User: The target is a helix-turn-helix domain-containing protein from Actinomycetes.

Target sequence: LAVAARPADVLGVLSARFAAVRDCSRVLAALGVESAAVDADEYAPYTSMFAGEPAGAQQFIDRLIGPVLRWDADRGTELLSTLRQFVDCNASPVRTARSMDVHTNTVLQRIDRVTSLLGDSWRDPEPFFRLSVAVRLEGLRRRFQPDR

Starting minibinder: PTPNEIFAEGLEEFAEALRAGDVRALARLLRRSERRMKEAGVNESAEELAPLFLSLYRAEKALQ

Here is the predicted structure of the unmutated complex.
């Protein structure tokens, strides 16, 4: 079985890319996928999962919400927890305030701070979706590694 | 449905496909998720969605 892989990135991750291709081929072989009829584009999303794994999630989190995380760490605030509820409440400040048992103005002030940290575009559909994933991942990371 | 709802539904199917070792179901899910996201106003490709699903699957599994 052979799984075609995308070219390695310019940043010199060739050895990790090669290892990811080998791991993917072993997994597909164990799953019974035969190479004779496999289109490389059909499996590209799958190989991408293996190629980016070691550093991808943390870089993703840091890129999207790093400024929020640093602000909370520096100031002892609850911007991240507010964002998590805001995402869960479908970007409704009123529902967010209710779920957190605070006044709506408190949520609005925190959202204003997030905007000052991330820029005016973070609530647009695509950035907001990516941010929502980053916020959920960070919450899970903290529960998995709760302050070592 | 919202992009977050689409993603959450896909994550459940992603987990099932991985547990079953069903690579074709996984590929179909990723392409369908891309299509549903575009219809909901989010232009996120299957290649961009796949690592997000995997990262969340792994993180949630570690807690269980």
């Amino acid at each position: 079985l052979a799984v075609a892989a995308r070219p390695a990135d310019v940043l010199g991750v060739l050895s990790a890319r090669f290892a990811a291709v080998r791991d993917c081929s072993r997994v597909l072989a164990a799953l019974g996928v035969e190479s004779a009829a496999v289109d490389a584009d059909e499996y590209a999303p799958y190989t991408s999962m293996f190629a980016g794994e070691p550093a991808g999630a943390q870089q993703f989190i840091d890129r999207l919400i790093g400024p929020v995380l640093r602000w909370d760490a520096d100031r002892g605030t609850e911007l991240l927890s507010t964002l998590r509820q805001f995402v869960d409440c479908n970007a409704s400040p009123v529902r967010t305030a209710r779920s957190m048992d605070v006044h709506t103005n408190t949520v609005l002030q925190r959202i204003d701070r997030v905007t000052s940290l991330l820029g005016d575009s973070w609530r647009d559909p695509e950035p907001f979706f990516r941010l929502s994933v980053a916020v959920r991942l960070e919450g899970l990371r903290r529960r998995f590694q709760p302050d070592r | 449905p919202t992009p977050n709802e689409i993603f959450a539904e896909g994550l459940e199917e992603f987990a099932e496909a991985l547990r079953a070792g069903d690579v074709r179901a996984l590929a179909r899910l990723l392409r369908r998720s891309e299509r549903r996201m575009k219809e909901a106003g989010v232009n996120e490709s299957a290649e961009e969605l796949a690592p997000l699903f995997l990262s969340l699957y792994r993180a949630e599994k570690a807690l269980q």

Reply: All structures and effects on binding here are computed from a model of the interface, not measured.

User: How does glutamine in place of the binder's Glu44 compare with the starting design?

Reply: It is predicted to do far worse. Glu44, in a binder loop, lies against the target's Phe129 and forms a salt bridge with its Arg130. Glutamine gives up that charge pairing, but the mutant cannot be placed reliably, so the cause is uncertain. The start remains the running best.

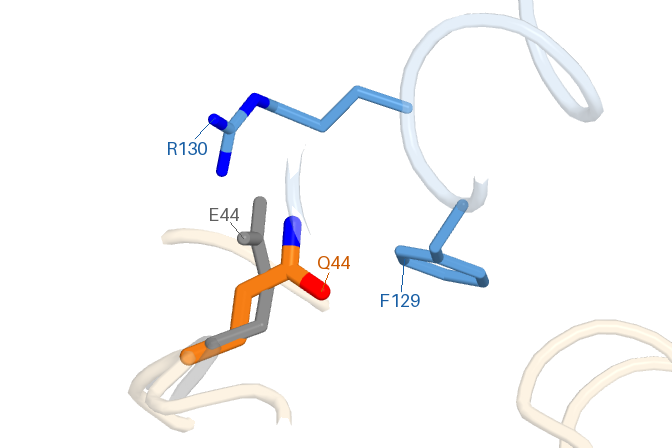
Glutamine (orange) in place of Glu44 (gray), overlaid on the earlier pose, with target Phe129 and Arg130 in blue. Each close-up shows one of several predicted models, with close polar atoms joined by dashes; the text goes by what most predictions agree on, which may be fewer bonds.

User: True or false: glutamate in place of Asn43 would favor binding.

Reply: False; it is predicted to disfavor binding strongly. This loop residue hydrogen-bonds through its backbone to the target's Glu126. The mutant has no dependable pose, though a negative charge so near Glu126 might be repelled or reshape the loop.

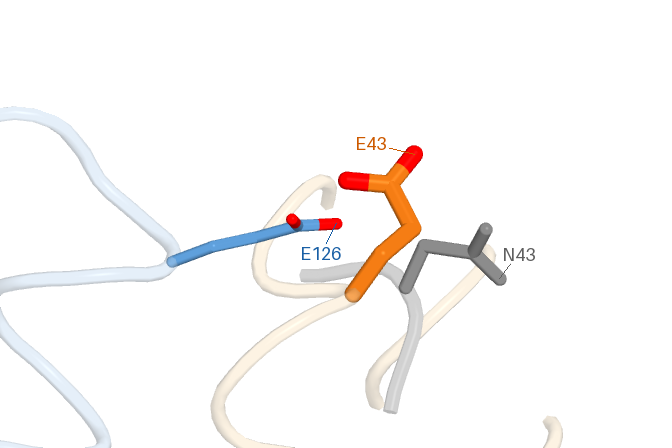
Glutamate in place of Asn43, overlaid on the earlier pose beside target Glu126.

User: Does glutamine in place of Leu56 reduce affinity?

Reply: Yes, predicted affinity falls sharply. Leu56, on the binder's third helix, nestles against the target's Val133, Arg136 and Leu137. The mutant's placement is unresolved, but a polar amide probably suits this largely greasy patch poorly.

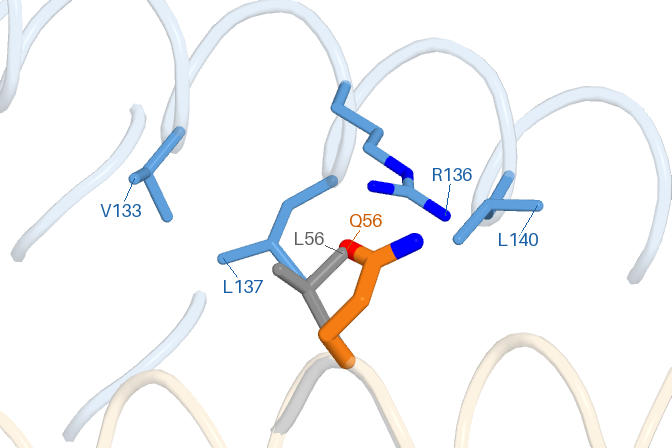
Glutamine in place of Leu56, overlaid on the earlier pose with target Val133, Arg136, Leu137 and Leu140.

User: Would ordering tyrosine in place of Val42, together with serine in place of Leu63, give me a better binder?

Reply: No, a far worse one is expected. Val42 in the loop meets the target's Pro125, Glu126 and Phe129, while Leu63 on the third helix meets its Arg143 and Phe144. No trustworthy pose emerges, and this mutant alone cannot separate the two mutations.

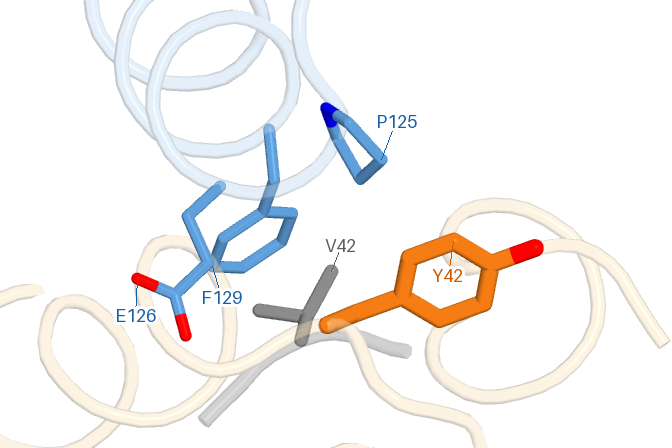
Tyrosine in place of Val42, overlaid on the earlier pose with target Pro125, Glu126 and Phe129.

User: Evaluate leucine in place of Ala62 against the running best.

Reply: It is predicted to underperform. Ala62, near the end of the third helix, rests on the target's Phe144. Leucine may be too bulky there, although the modelled complex is too uncertain to show it.

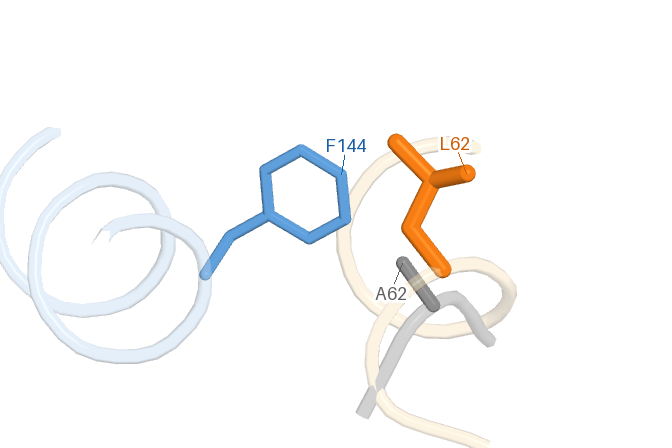
Leucine in place of Ala62, beside target Phe144.

User: True or false: tyrosine in place of Val42, on its own, would favor binding.

Reply: False; predicted binding is far worse, even with Leu63 intact. Valine's fit against the target's Pro125, Glu126 and Phe129 gives way to no settled arrangement, suggesting too little room for an aromatic ring.

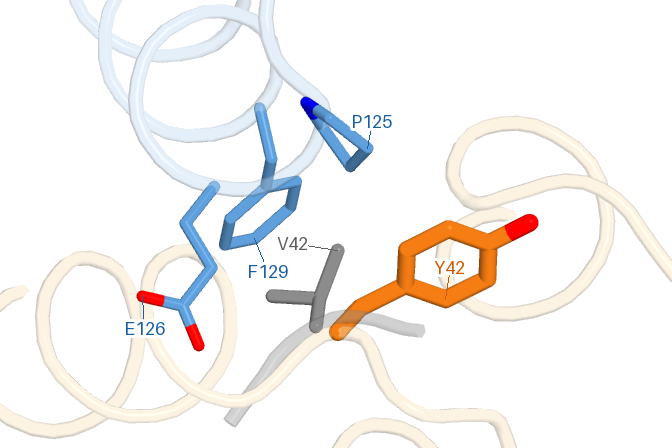
Tyrosine alone in place of Val42, overlaid on the earlier pose with target Pro125, Glu126 and Phe129.

User: Does phenylalanine in place of Pro51 reduce affinity?

Reply: No, it raises predicted affinity greatly. Pro51, in the third helix, only grazes the target's Met49, whereas phenylalanine lies against its Gly56 and Phe60. The binder shifts, and its Arg58 gains a hydrogen bond to the backbone of target Phe50. Binder Val23 and Val42 lose contact with target Leu28 and Pro125, respectively. The ring probably fills a hydrophobic space, and removing proline may also steady the helix. This mutant becomes the running best.

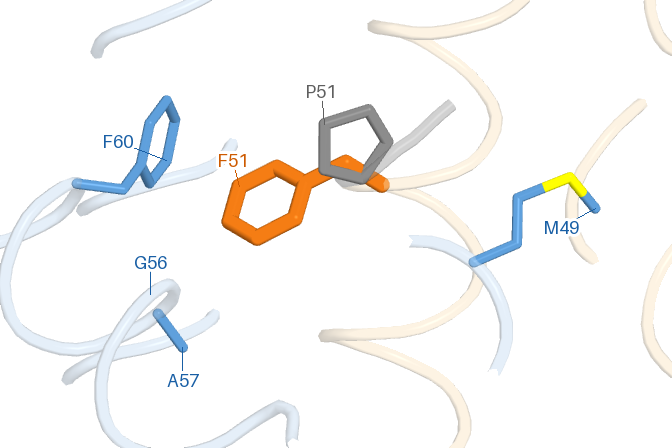
Phenylalanine in place of Pro51, with target Met49, Gly56, Ala57 and Phe60.

User: Would methionine in place of Val42 give me a better binder than I have now?

Reply: No, the prediction is a much worse one. Valine still touches the target's Glu126 and Phe129, while the mutant cannot be positioned with confidence. Methionine is also hydrophobic, so the loop seems to need valine's short, branched shape.

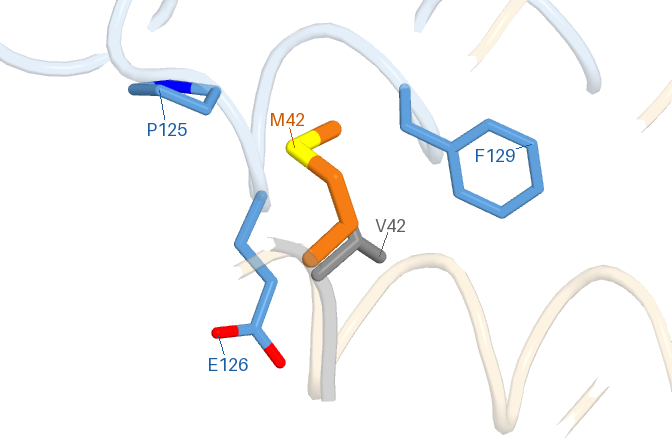
Methionine in place of Val42, overlaid on the earlier pose with target Pro125, Glu126 and Phe129.

User: How does glutamate in place of Arg19 compare with the running best?

Reply: It is predicted to outperform it. Arg19, on the first helix, has no consistent partner, while glutamate brushes the target's Arg26. Elsewhere, binder Leu26 gains contact with target Ala30, and binder Arg58 hydrogen-bonds to the backbone of target Ala20. Reversing the charge near a target arginine plausibly eases the approach. Glu19 joins Phe51 in the running best.

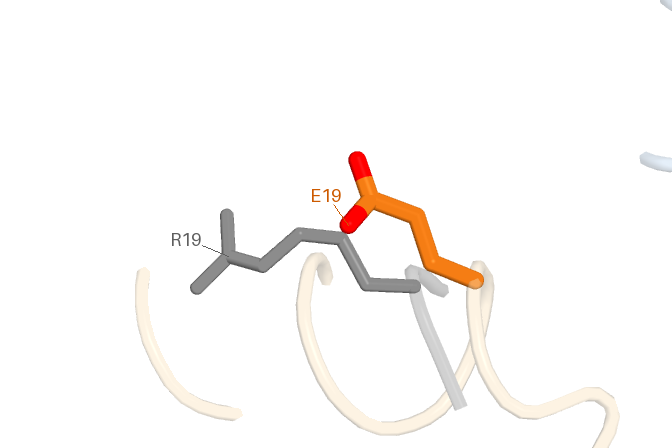
Glutamate in place of Arg19, with no target residue close enough to be drawn.

User: True or false: isoleucine in place of Glu60 would favor binding.

Reply: False; it is expected to weaken binding greatly. Glu60, on the third helix, forms a salt bridge with the target's Arg136 and leans on its Leu140. Isoleucine only skims Leu140, and the binder shifts. The lost charge pairing, looser packing and movement may all contribute.

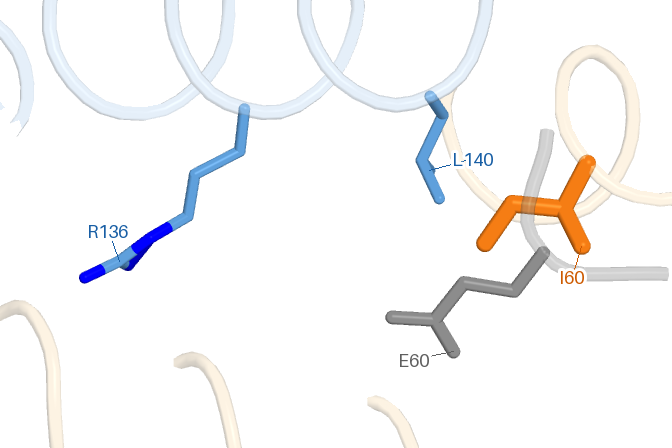
Isoleucine in place of Glu60, with target Arg136 and Leu140.

User: Does isoleucine in place of Ala27 reduce affinity?

Reply: Yes, modelled affinity drops steeply. Ala27, on the second helix, sits against the target's Ala30; isoleucine meets its Tyr46 instead, in an altered pose. Binder Phe51 gains target Ala57, but binder Phe14 loses target Val27, and binder Leu18 and Val23 both lose target Arg26. The larger side chain seems to push this face out of position.

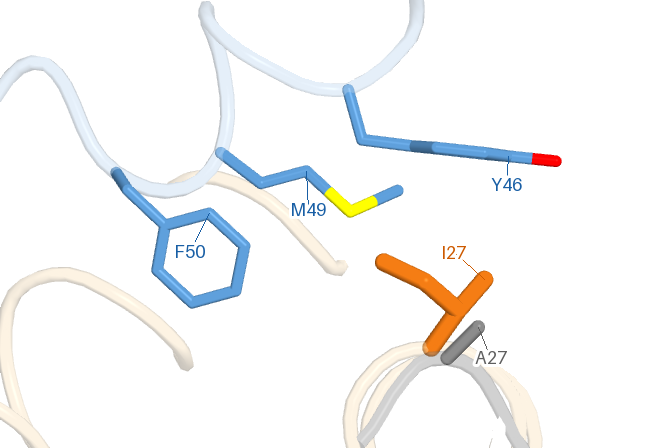
Isoleucine in place of Ala27, with the old binder overlaid on the new pose near target Tyr46, Met49 and Phe50.

User: Would tyrosine in place of Val42 give me a better binder now that Phe51 and Glu19 are present?

Reply: No, again a far worse one is predicted. Valine contacts the target's Pro125, Glu126 and Phe129, and tyrosine leaves no credible pose. The gains elsewhere apparently do not make this loop more accommodating.

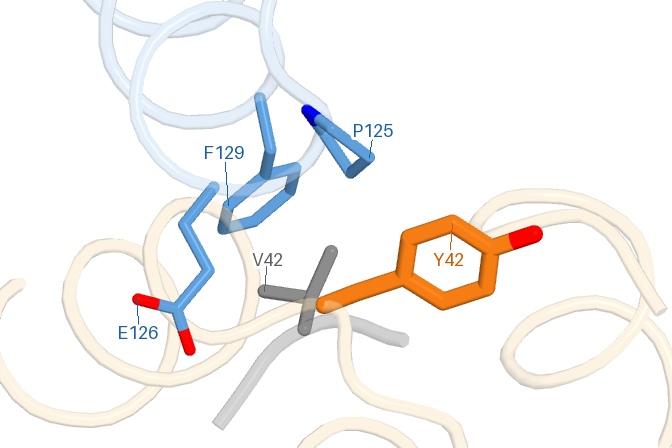
Tyrosine in place of Val42, overlaid on the running best's pose with target Pro125, Glu126 and Phe129.

User: Evaluate arginine in place of Ser55 against the running best.

Reply: It is predicted to underperform by a wide margin. Ser55, on the third helix, touches the target's Leu137. Arginine keeps that contact and reaches target Phe50, but binder Phe51 comes away from target Gly56 and Phe60, and binder Pro3 from target Phe129. The long, charged side chain probably crowds Phe51, one helical turn away.

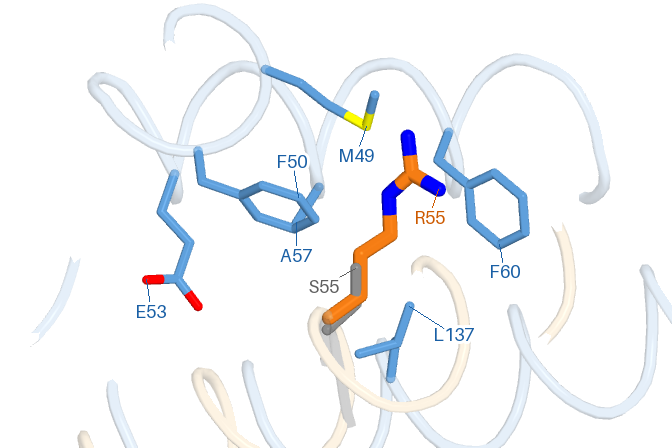
Arginine in place of Ser55, with target Met49, Phe50, Glu53, Ala57, Phe60 and Leu137.

User: True or false: arginine in place of Leu11 would favor binding.

Reply: False; predicted binding is about the same. At this first-helix position, either side chain only grazes the target's Arg136. Binder Glu60 loses its salt bridge to that arginine, which suggests the bridge alone does not explain the isoleucine result at position 60. The running best keeps Leu11.

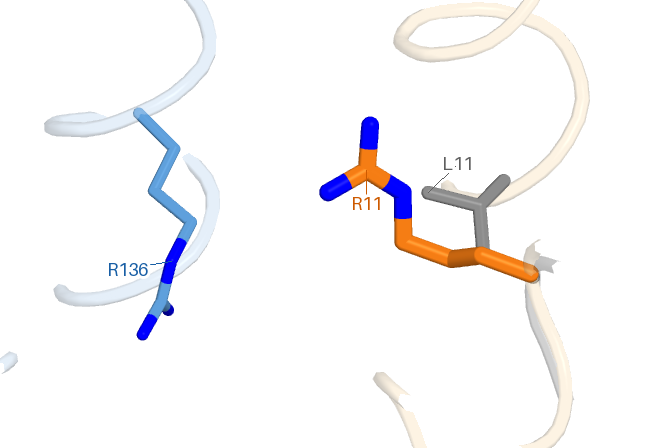
Arginine in place of Leu11, near target Arg136.

User: Does serine in place of Leu63, on its own, reduce affinity?

Reply: No, computed affinity stays about as it is. Leucine rests on the target's Arg143 and Phe144, while serine makes only glancing contact with those and Leu140. Packing at this tip of the third helix seems dispensable, but with no gain, Leu63 stays.

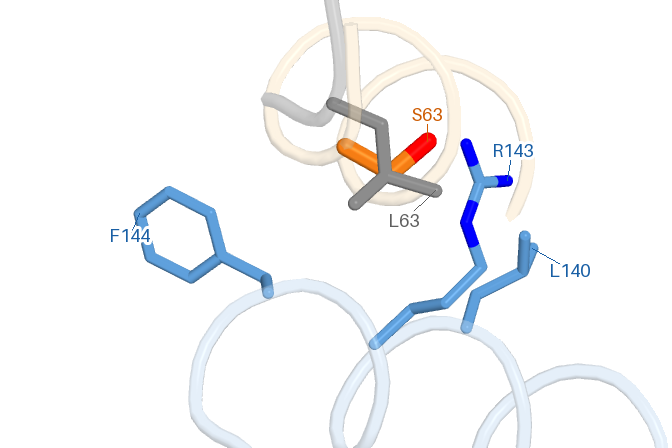
Serine in place of Leu63, with target Leu140, Arg143 and Phe144.

User: Would ordering valine in place of Glu44, together with lysine in place of Ala46, give me a better binder?

Reply: Yes, a better one is predicted. Valine gives up the loop glutamate's contact with target Phe129 and its salt bridge to target Arg130, which it merely brushes. However, binder Glu48 now pairs with Arg130, and the backbone of binder Asn43 hydrogen-bonds to it, although binder Leu49 loses Phe129. On the third helix, Lys46 hardly reaches target Leu31, much like alanine. The new partners for Arg130 may explain the gain, but neither mutation can be credited alone. Both enter the running best.

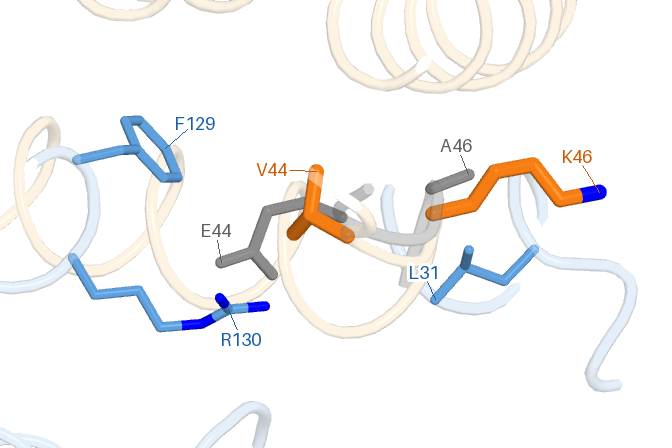
Valine in place of Glu44 and lysine in place of Ala46, with target Leu31, Phe129 and Arg130.

User: How does arginine in place of the binder's Leu26 compare with the running best?

Reply: It is expected to fare much worse. This second-helix leucine lies against the target's Arg26 and Ala30, while arginine keeps only a faint touch on Ala30. Binder Phe14 loses target Val27, and binder Leu18 loses both its contact with target Asp23 and its backbone hydrogen bond to target Arg26. Repulsion between the two arginines may loosen the patch.

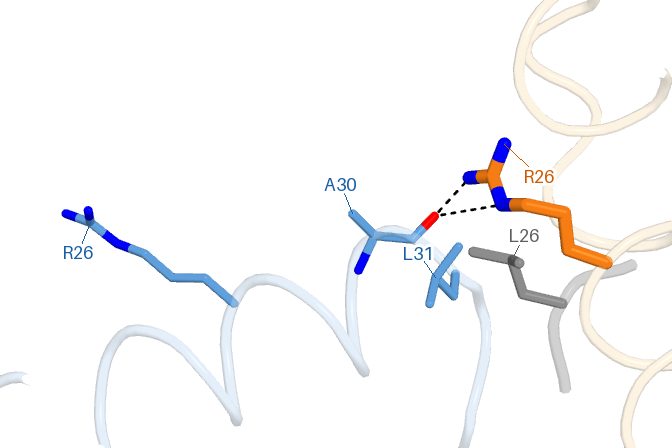
Arginine in place of binder Leu26, with target Arg26, Ala30 and Leu31.

User: True or false: valine in place of Glu47 would favor binding.

Reply: False; modelled binding is essentially unaffected. Glu47, on the third helix, contacts the target's Leu31. Valine keeps that contact and adds target Tyr46 without evident benefit, so Glu47 stays.

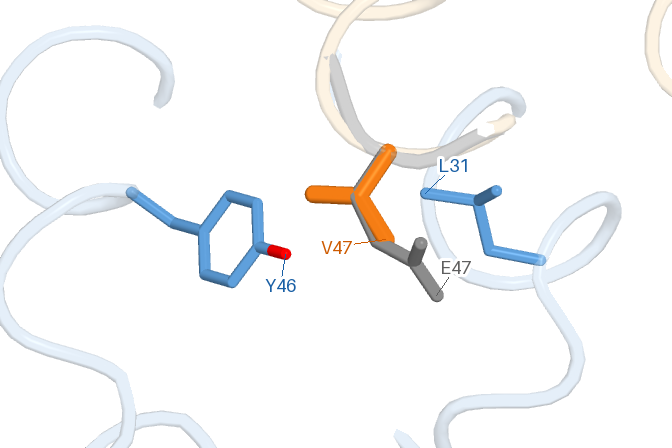
Valine in place of Glu47, with target Leu31 and Tyr46.

User: Which design is best overall?

Reply: The one carrying Glu19, Val44, Lys46 and Phe51, which is predicted to bind far better than the start, with a confidently modelled interface.

Final sequence: PTPNEIFAEGLEEFAEALEAGDVRALARLLRRSERRMKEAGVNVSKEELAFLFLSLYRAEKALQ

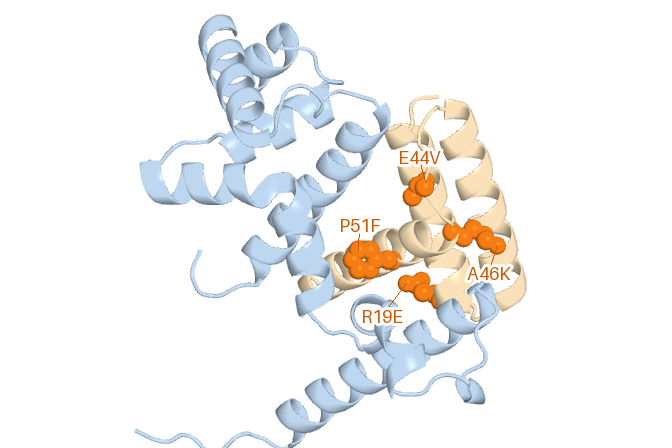
The final complex, with the target pale blue, the binder pale orange and the side chains that differ from the start as orange spheres.

User: What does this target want from a binder?

Reply: The predictions favor a hydrophobic face on the binder's third helix: an aromatic ring at 51 against target Met49, Gly56 and Phe60, and leucine at 56 against target Val133 and Leu137. Binder Phe7 and Leu52 also cover target Phe129 and Val133, though no mutant tests them. Around this core, the favored design pairs glutamates at 48 and 60 with target Arg130 and Arg136, and keeps a compact valine at 42 and asparagine at 43 in the loop. Position 44 depends on context, since glutamine fares badly while valine alongside Lys46 does well.

Near target Arg26 and Ala30, the predictions favor leucine at binder position 26, a small alanine at 27 and glutamate over arginine at 19. Positions 11, 47 and 63 tolerate the mutations tried. The modelled results argue against proline at 51, extra bulk at 27, 42, 55 or 62, a positive charge at 26, a negative one at 43, a polar amide at 56 and isoleucine at 60.